Engineer: A histidine on one helix of the target, a Flavobacteriales sulfurtransferase or one domain of it, meets several side chains of our nanobody.

The target sequence is: MISKKISPNELTDLIHNKSDISIVDIRELYEIENDGKLDSSIHIPMGELVNKLGDIPPAEKIIFHCKSGNRSENILNFLMMNNLYQENYFTLEGGFSAIKKK

The starting nanobody is: QVQLVESGGGLVQSGDSLRLSCTASGRIFSVNIMGWYRQAPGKRRELVADITESGSTKYADSVKGRFTISRDNTKDTVYLQMNSLKPEDTAVYYCNARLLVNSQDYWGKGTQVTVSS

Predicted structure:
């Protein structure tokens, strides 16, 4: 099974249109301090995510991101294998770096 | 540290056209959303149009079909083509640039558009 992806352009459009989404930043705090964060994202470090799934505001799409996309894909695959995945879970293709590009 | 330089405002007659342009200068990161707001005397600033990097647009109902927003991502420049201008379009038009990281909004100084009857 492969996790569903949203492109950086799709995410920008969803934010622009004020679509019903929750954005979950699974990076470590130092990455946020160094690189910044998406405005309305919720910070749940990857190691805490399984125990804090209930803290995520319900939305039509829930988008998990890390720096490059690898960690978020891995954790969503883990959720699928452990029957914790929901159909509205997505990863951000290319991660935070793809939004904060030159 | 994004600076916005607007141009293209002026005095025109009803029915005329104007084209506004705005260039974002600065370093480091692309501007995710660019747009135009306007403010008439005694009124609140309102969105006229904005456009994402991918070209997705939004327009105020009062300008749909008359105004067209576009952008050149290679120059970080946004344009507003204003056709069929009406006296009600008289306002100061402000360029806006928005970066989604840390909710960074930047505003131009504004350019006056005056439409006489």
């Amino acid at each position: 099974m492969i996790s569903k992806k949203i492109s950086p352009n799709e995410l920008t459009d969803l934010i622009h249109n004020k679509s019903d989404i929750s954005i979950v930043d699974i990076r470590e705090l130092y990455e946020i301090e160094n690189d910044g964060k998406l405005d309305s994202s919720i910070h749940i470090p990857m190691g805490e995510l399984v125990n804090k799934l209930g803290d995520i505001p319900p939305a039509e799409k829930i988008i998990f991101h890390c720096k490059s996309g690898n960690r978020s894909e891995n954790i969503l695959n883990f959720l699928m294998m452990n029957n914790l995945y929901q159909e509205n879970y997505f990863t951000l293709e290319g991660g935070f770096s793809a939004i904060k590009k030159k | 540290q994004v600076q916005l330089v607007e141009s293209g405002g002026g005095l025109v007659q009803s029915g005329d056209s104007l084209r506004l342009s705005c260039t974002a200068s600065g370093r480091i990161f692309s501007v995710n959303i660019m747009g135009w707001y306007r403010q008439a005397p005694g009124k609140r600033r309102e969105l006229v149009a904005d456009i994402t990097e991918s070209g997705s647009t939004k327009y105020a109902d009062s300008v749909k079909g008359r105004f067209t927003i576009s952008r050149d991502n290679t120059k970080d420049t946004v344009y507003l083509q204003m056709n069929s201008l009406k006296p009600e379009d008289t306002a100061v038009y402000y360029c806006n640039a928005r970066l989604l990281v840390n909710s960074q909004d930047y505003w131009g100084k504004g350019t006056q558009v005056t439409v006489s009857s």

Analyst: That is the target's His16. Numbering runs sequentially along each chain, with no antibody scheme. All structures and binding effects here come from computation, not measurement. Each trial mutates the incumbent, the best binder so far.

Engineer: The first trial is R98W with L100F, in CDR3. The binder's Arg98 has no steady contact, while its Leu100 rests on target Thr12 and Ile15 and shares a backbone hydrogen bond with Asp39.

Analyst: The pair is predicted to be strongly deleterious, leaving no reliable pose. Aromatic bulk may crowd the loop, but either mutation could be responsible.

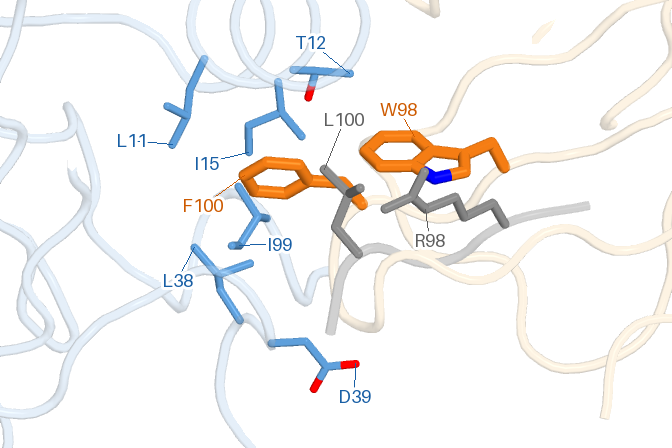
L100F and R98W near target Thr12, Ile15 and Asp39, with old side chains gray, new ones orange and target residues blue. The close-ups each come from a single predicted structure, whose polar contacts are dashed; only those that persist from model to model count as bonds in the text.

Engineer: What about L100K with N32T? The binder's Asn32, in CDR1, only grazes target Thr12 and Ile99.

Analyst: That ranks far lower, and its placement is uncertain. Burying lysine's charge against target Ile15 could be costly, though N32T may contribute.

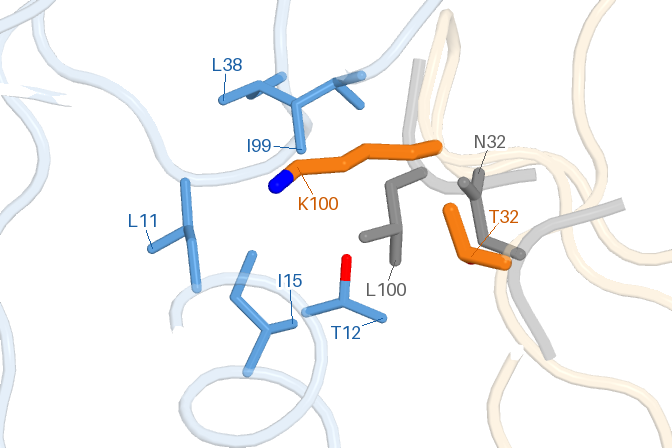
L100K and N32T, laid onto the earlier pose, near target Thr12, Ile15 and Ile99.

Engineer: And K58R alone? The binder's Lys58, in CDR2, lies against target His16 and hydrogen bonds to its backbone.

Analyst: It is predicted to be neutral. Arginine keeps those contacts and adds a hydrogen bond to the histidine side chain, apparently for no net gain. Lysine stays.

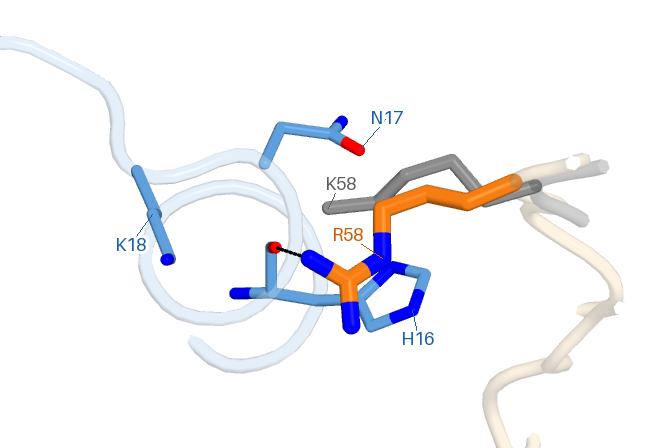
K58R beside target His16, Asn17 and Lys18.

Engineer: Next is D50S with L100P. The binder's Asp50, in CDR2, packs against target His16 and hydrogen bonds to it.

Analyst: This scores far below the incumbent, without a dependable pose. Serine may not reach the histidine, and proline lacks the backbone NH that could pair with target Asp39. Either might explain it.

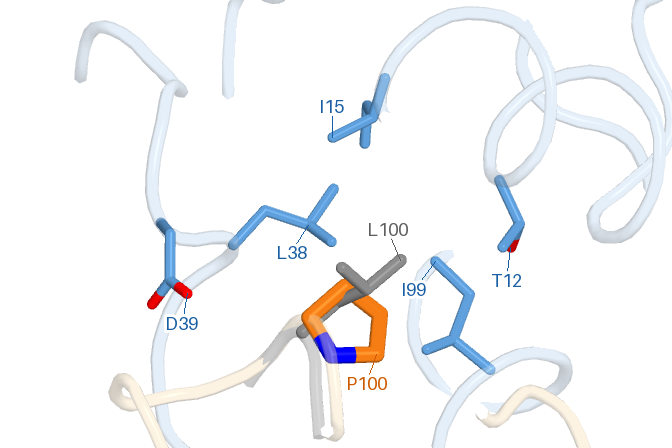
L100P near target Thr12, Ile15 and Asp39.

Engineer: How about F29L with I33L, in CDR1? The binder's Phe29 leans on target Lys100, and its Ile33 on target His16.

Analyst: The variant is predicted to bind much worse, and its pose is unresolved. Both positions stay hydrophobic, so shape may matter, but I cannot say at which.

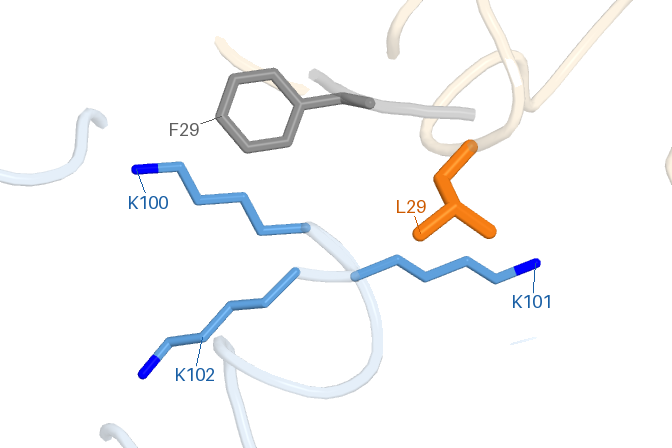
F29L beside target Lys100, Lys101 and Lys102.

Engineer: Then N102K alone? The binder's Asn102, in CDR3, hydrogen bonds to the backbone of target Lys37 through both its main chain and its side chain.

Analyst: That mutation ranks far lower by itself, with no trustworthy pose. A short amide probably suits this target loop, whereas lysine is longer and brings positive charge near another lysine.

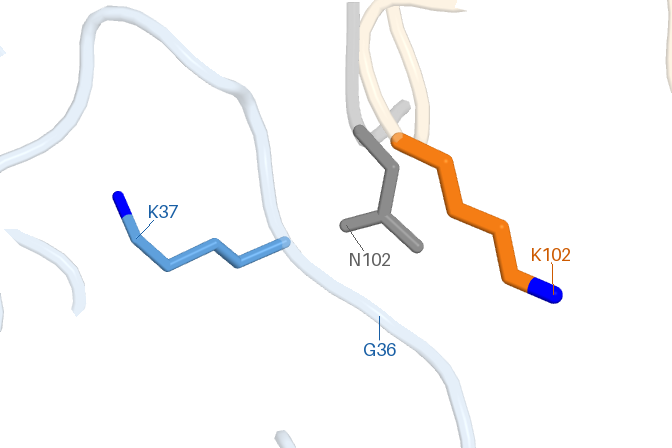
N102K beside target Gly36 and Lys37.

Engineer: Suppose I33L comes with S30G. The binder's Ser30, in CDR1, hydrogen bonds to the backbone of target Lys101.

Analyst: The predicted effect is strongly deleterious, and the complex cannot be placed reliably. Both variants containing I33L fare badly, which casts suspicion on it without isolating it.

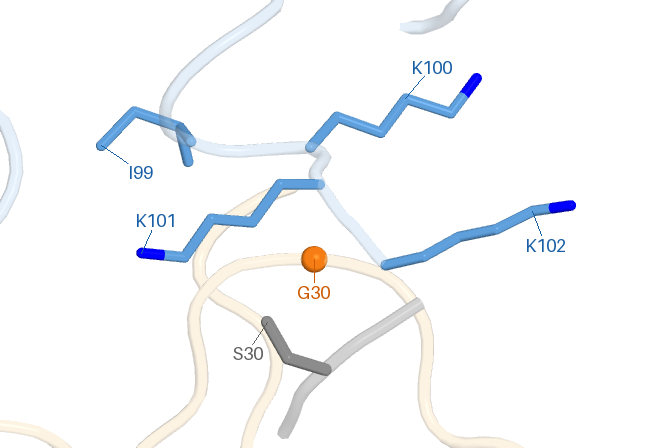
S30G, laid onto the earlier pose, near target Ile99, Lys100 and Lys101.

Engineer: What of F29I with N102S, changing the binder's contacts with target Lys100 and Lys37?

Analyst: It scores far below the incumbent, again with an uncertain pose. Serine may be too short to replace the asparagine's hydrogen bond, although losing the phenyl ring could also matter.

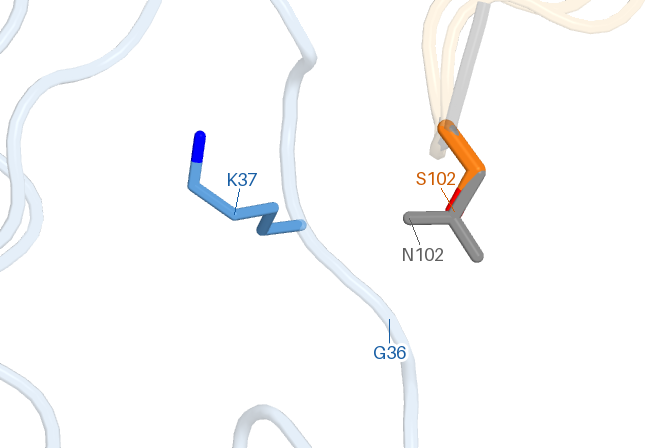
N102S beside target Gly36 and Lys37.

Engineer: Now S30G with V101I. The binder's Val101, in CDR3, sits against target Gly36, Phe96 and Lys100.

Analyst: This is predicted to bind better, and both mutations enter the incumbent. Ile101 keeps those contacts and also reaches target Ile99. Gly30 pairs with the backbone of target Lys100, which the binder's Phe29 leaves. The binder's Val31 gains packing on target Thr12 and Ile99, plus a backbone bond to the latter. Glycine may let CDR1 settle while isoleucine fills a hydrophobic patch, but their shares are unknown.

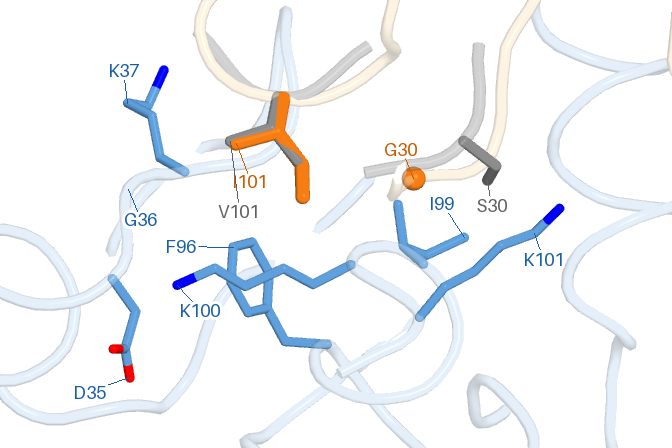
V101I and S30G near target Gly36, Phe96, Ile99 and Lys100.

Engineer: What if V31I accompanies the reversion I101V? Besides Thr12 and Ile99, the binder's Val31 touches target Lys101.

Analyst: It ranks about level, so neither is kept. Ile31 trades target Lys101 for Pro8, while Val101 loses target Ile99 and Lys100. The binder's framework Asp76 gains a salt bridge to target Lys102. Gains and losses may cancel.

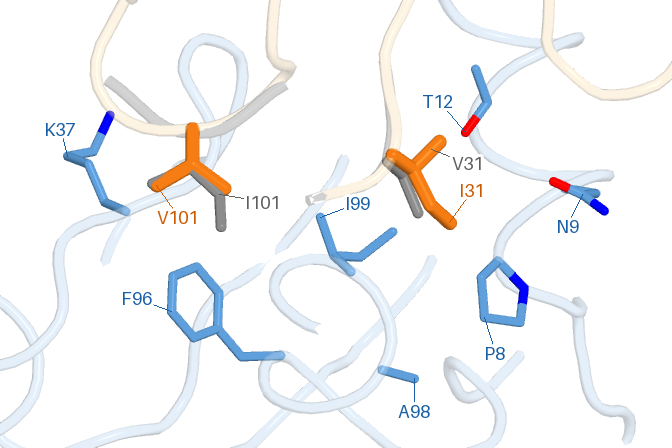
I101V and V31I near target Pro8, Thr12, Phe96 and Ile99.

Engineer: And S56N? The binder's Ser56, in CDR2, only brushes target Asp13, His16 and Asn17.

Analyst: It is predicted to be beneficial and is carried forward. Asn56 packs against Asp13 and hydrogen bonds to His16 and Asn17. The longer amide, both donor and acceptor, likely spans a gap that serine cannot.

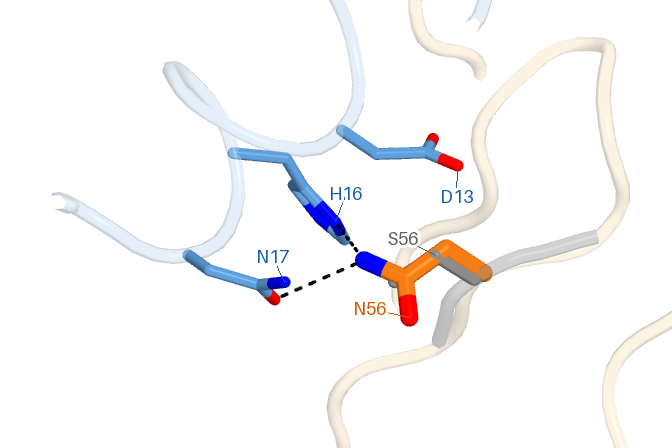
S56N beside target Asp13, His16 and Asn17.

Engineer: Next, R27S with V31I. The binder's Arg27, in CDR1, makes no lasting contact, while its Val31 lies on target Thr12, Ile99 and Lys101.

Analyst: The pair ranks lower. Neither new residue holds a steady contact. The binder's Gly30 loses its backbone bond, its Ile33 leaves target Thr12, and its Leu100 leaves target Leu38. Since Ile31 made contact earlier, Arg27 may support the loop indirectly.

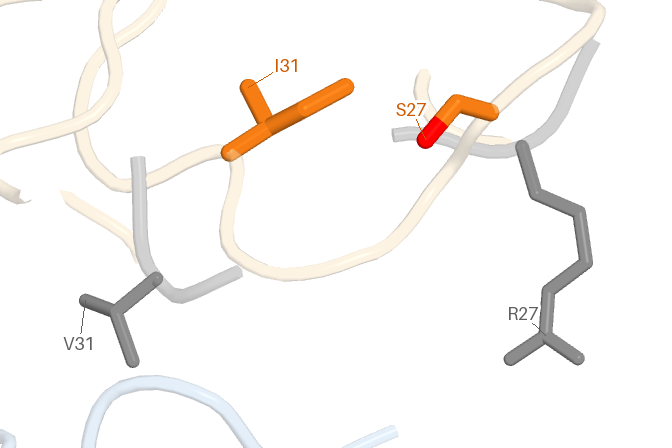
V31I and R27S, with the old binder laid onto the new pose and no target residue close enough to draw.

Engineer: How does R27Y fare with N56D, which changes the binder's amide beside target Asp13, His16 and Asn17?

Analyst: It is predicted to bind far worse, with no credible pose. Aspartate loses the amide's donor and may repel target Asp13, though tyrosine could also disturb CDR1.

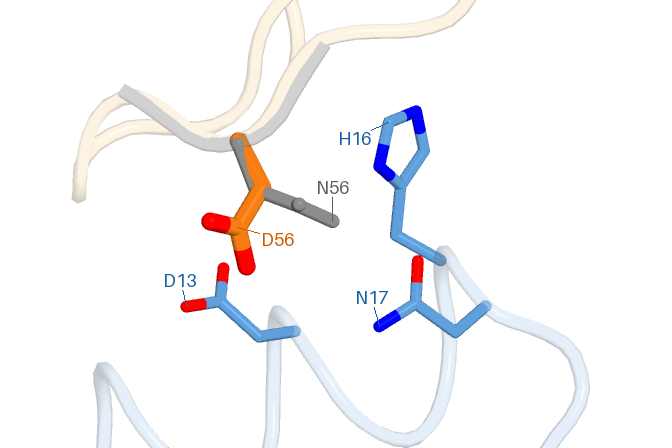
N56D, laid onto the earlier pose, beside target Asp13, His16 and Asn17.

Engineer: Consider E53N with I101V. The binder's Glu53, in CDR2, forms a salt bridge with target Lys101, and its Ile101 covers the patch around target Phe96.

Analyst: That scores below the incumbent. Asn53 loses the bridge and merely skims target Asn9. Val101 retains only Phe96, and the binder's Leu100 slips off target Ile99. Lost charge pairing and thinner packing are both plausible causes.

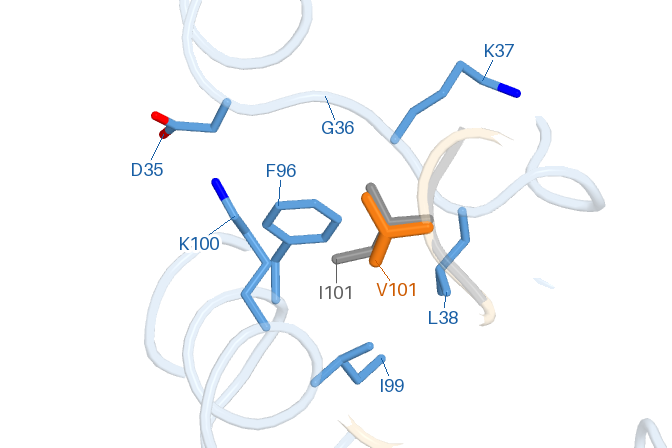
I101V near target Gly36, Phe96, Ile99 and Lys100.

Engineer: Then D50Y with S103N? The binder's Asp50 holds target His16, and its Ser103, in CDR3, hydrogen bonds to target Asp39 through backbone and side chain.

Analyst: The combination ranks far lower, and its pose is doubtful. Tyrosine may be too large beside the histidine, but S103N is not excluded.

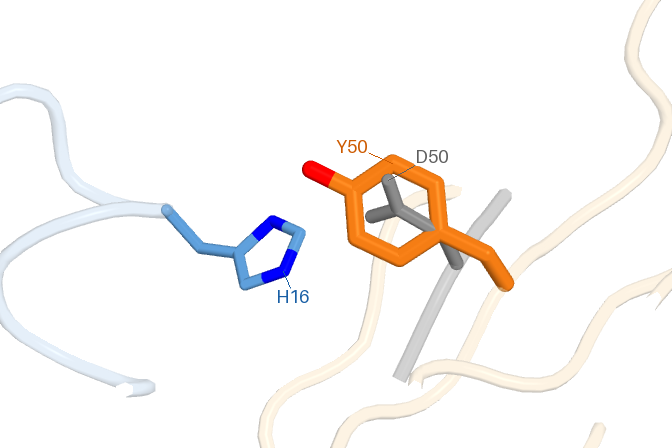
D50Y beside target His16.

Engineer: What about G30N with N102A? The binder's Gly30 pairs with the backbone of target Lys100, and its Asn102 bonds to target Lys37 and Asp39.

Analyst: They are predicted to be strongly deleterious together. Asn30 keeps the backbone bond and Phe29 returns to target Lys100, but the binder's Val31 loses target Thr12 and Ile99. Ala102 scarcely reaches target Lys37. Both loops seem to loosen, so neither mutation takes sole blame.

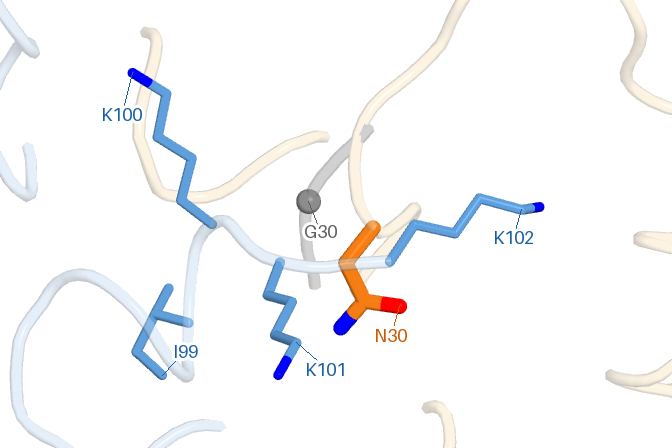
G30N near target Ile99, Lys100 and Lys101.

Engineer: And K58H with S103N, where the old binder residues bond to the backbone of target His16 and to target Asp39?

Analyst: The predicted effect is neutral, and the incumbent stands. His58 bonds to the side chain of target His16 instead and touches Asn17. Asn103 keeps only the backbone bond to Asp39. That tolerance points toward D50Y as the earlier problem.

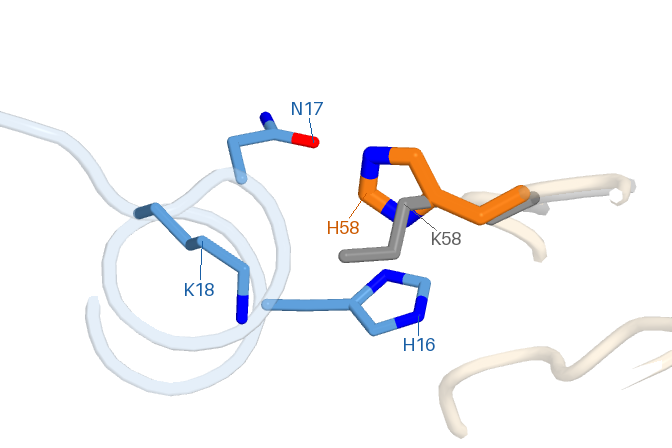
K58H beside target His16, Asn17 and Lys18.

Engineer: Take V31I with T57S. The binder's Val31 still contacts target Thr12, Ile99 and Lys101, and its Thr57, in CDR2, hardly meets target His16.

Analyst: This scores above the incumbent and replaces it. Ile31 reaches target Pro8 while keeping Thr12 and Ile99, and Ser57 remains marginal. The binder's Asp76 bridges to target Lys102, while its Glu53 loses target Lys101. Extra hydrophobic packing may help, but V31I has mixed results and is never tested alone.

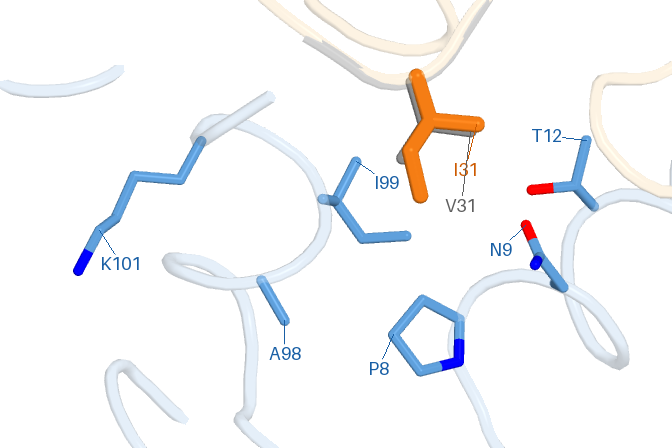
V31I near target Pro8, Thr12 and Ile99.

Engineer: How about I51V with I101V? The binder's Ile51, in CDR2, is barely in reach of target His16, and its Ile101 touches target Gly36, Phe96, Ile99 and Lys100.

Analyst: It is predicted to bind worse. Val51 has no steady contact, and Val101 loses target Ile99. The binder's Glu53 regains its bridge, but its Gly30 loses the backbone bond and its Ile31 leaves target Pro8 and Thr12. The smaller side chains may unsettle CDR1 indirectly.

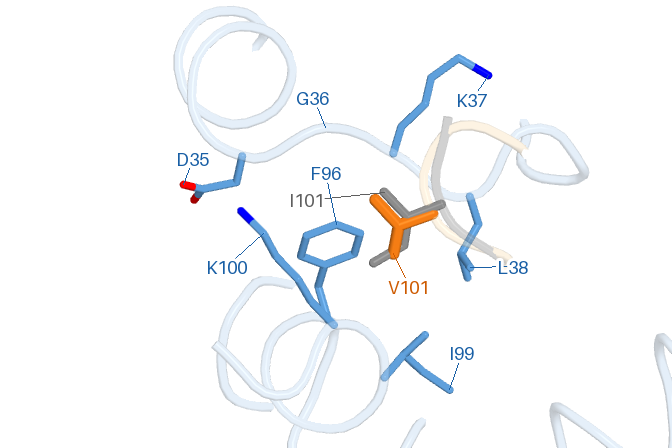
I101V near target Gly36, Phe96, Ile99 and Lys100.

Engineer: Which design comes out best overall?

Analyst: The one carrying S30G, V31I, S56N, T57S and V101I. It ranks far higher than the start, with a confidently predicted interface.

Its sequence is: QVQLVESGGGLVQSGDSLRLSCTASGRIFGINIMGWYRQAPGKRRELVADITESGNSKYADSVKGRFTISRDNTKDTVYLQMNSLKPEDTAVYYCNARLLINSQDYWGKGTQVTVSS

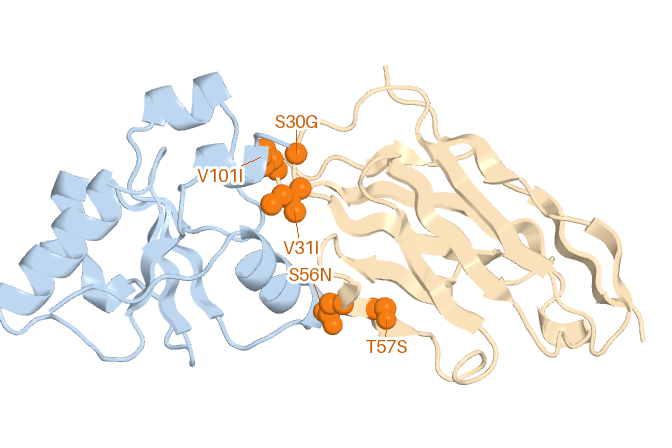
The final complex, with the target pale blue, the binder pale orange and side chains that differ from the start as orange spheres.

Engineer: So what does this target want from a binder?

Analyst: The predictions favor polar partners around target His16 and Asp13: the binder's Asp50, Thr52, Ser54 and especially Asn56, whose benefit is isolated. Binder position 58 accepts lysine, arginine or histidine.

They favor aliphatic packing nearby, with binder Ile31 and Ile33 at target Thr12, Leu100 at target Ile15 and Leu38, and Ile101 at target Phe96 and Ile99. Backbone hydrogen bonds secure the edges, from binder Gly30 and Ile31 to target Lys100 and Ile99, and from CDR3 to target Lys37 and Asp39, where the binder's Asn102 adds its amide.

The clearest thing to avoid is lysine at binder position 102. Paired mutations also argue, less firmly, against other replacements there, against changing the binder's Arg27, Phe29, Ile33, Asp50 or Leu100, against shrinking its Ile101, and against placing an acid beside target Asp13.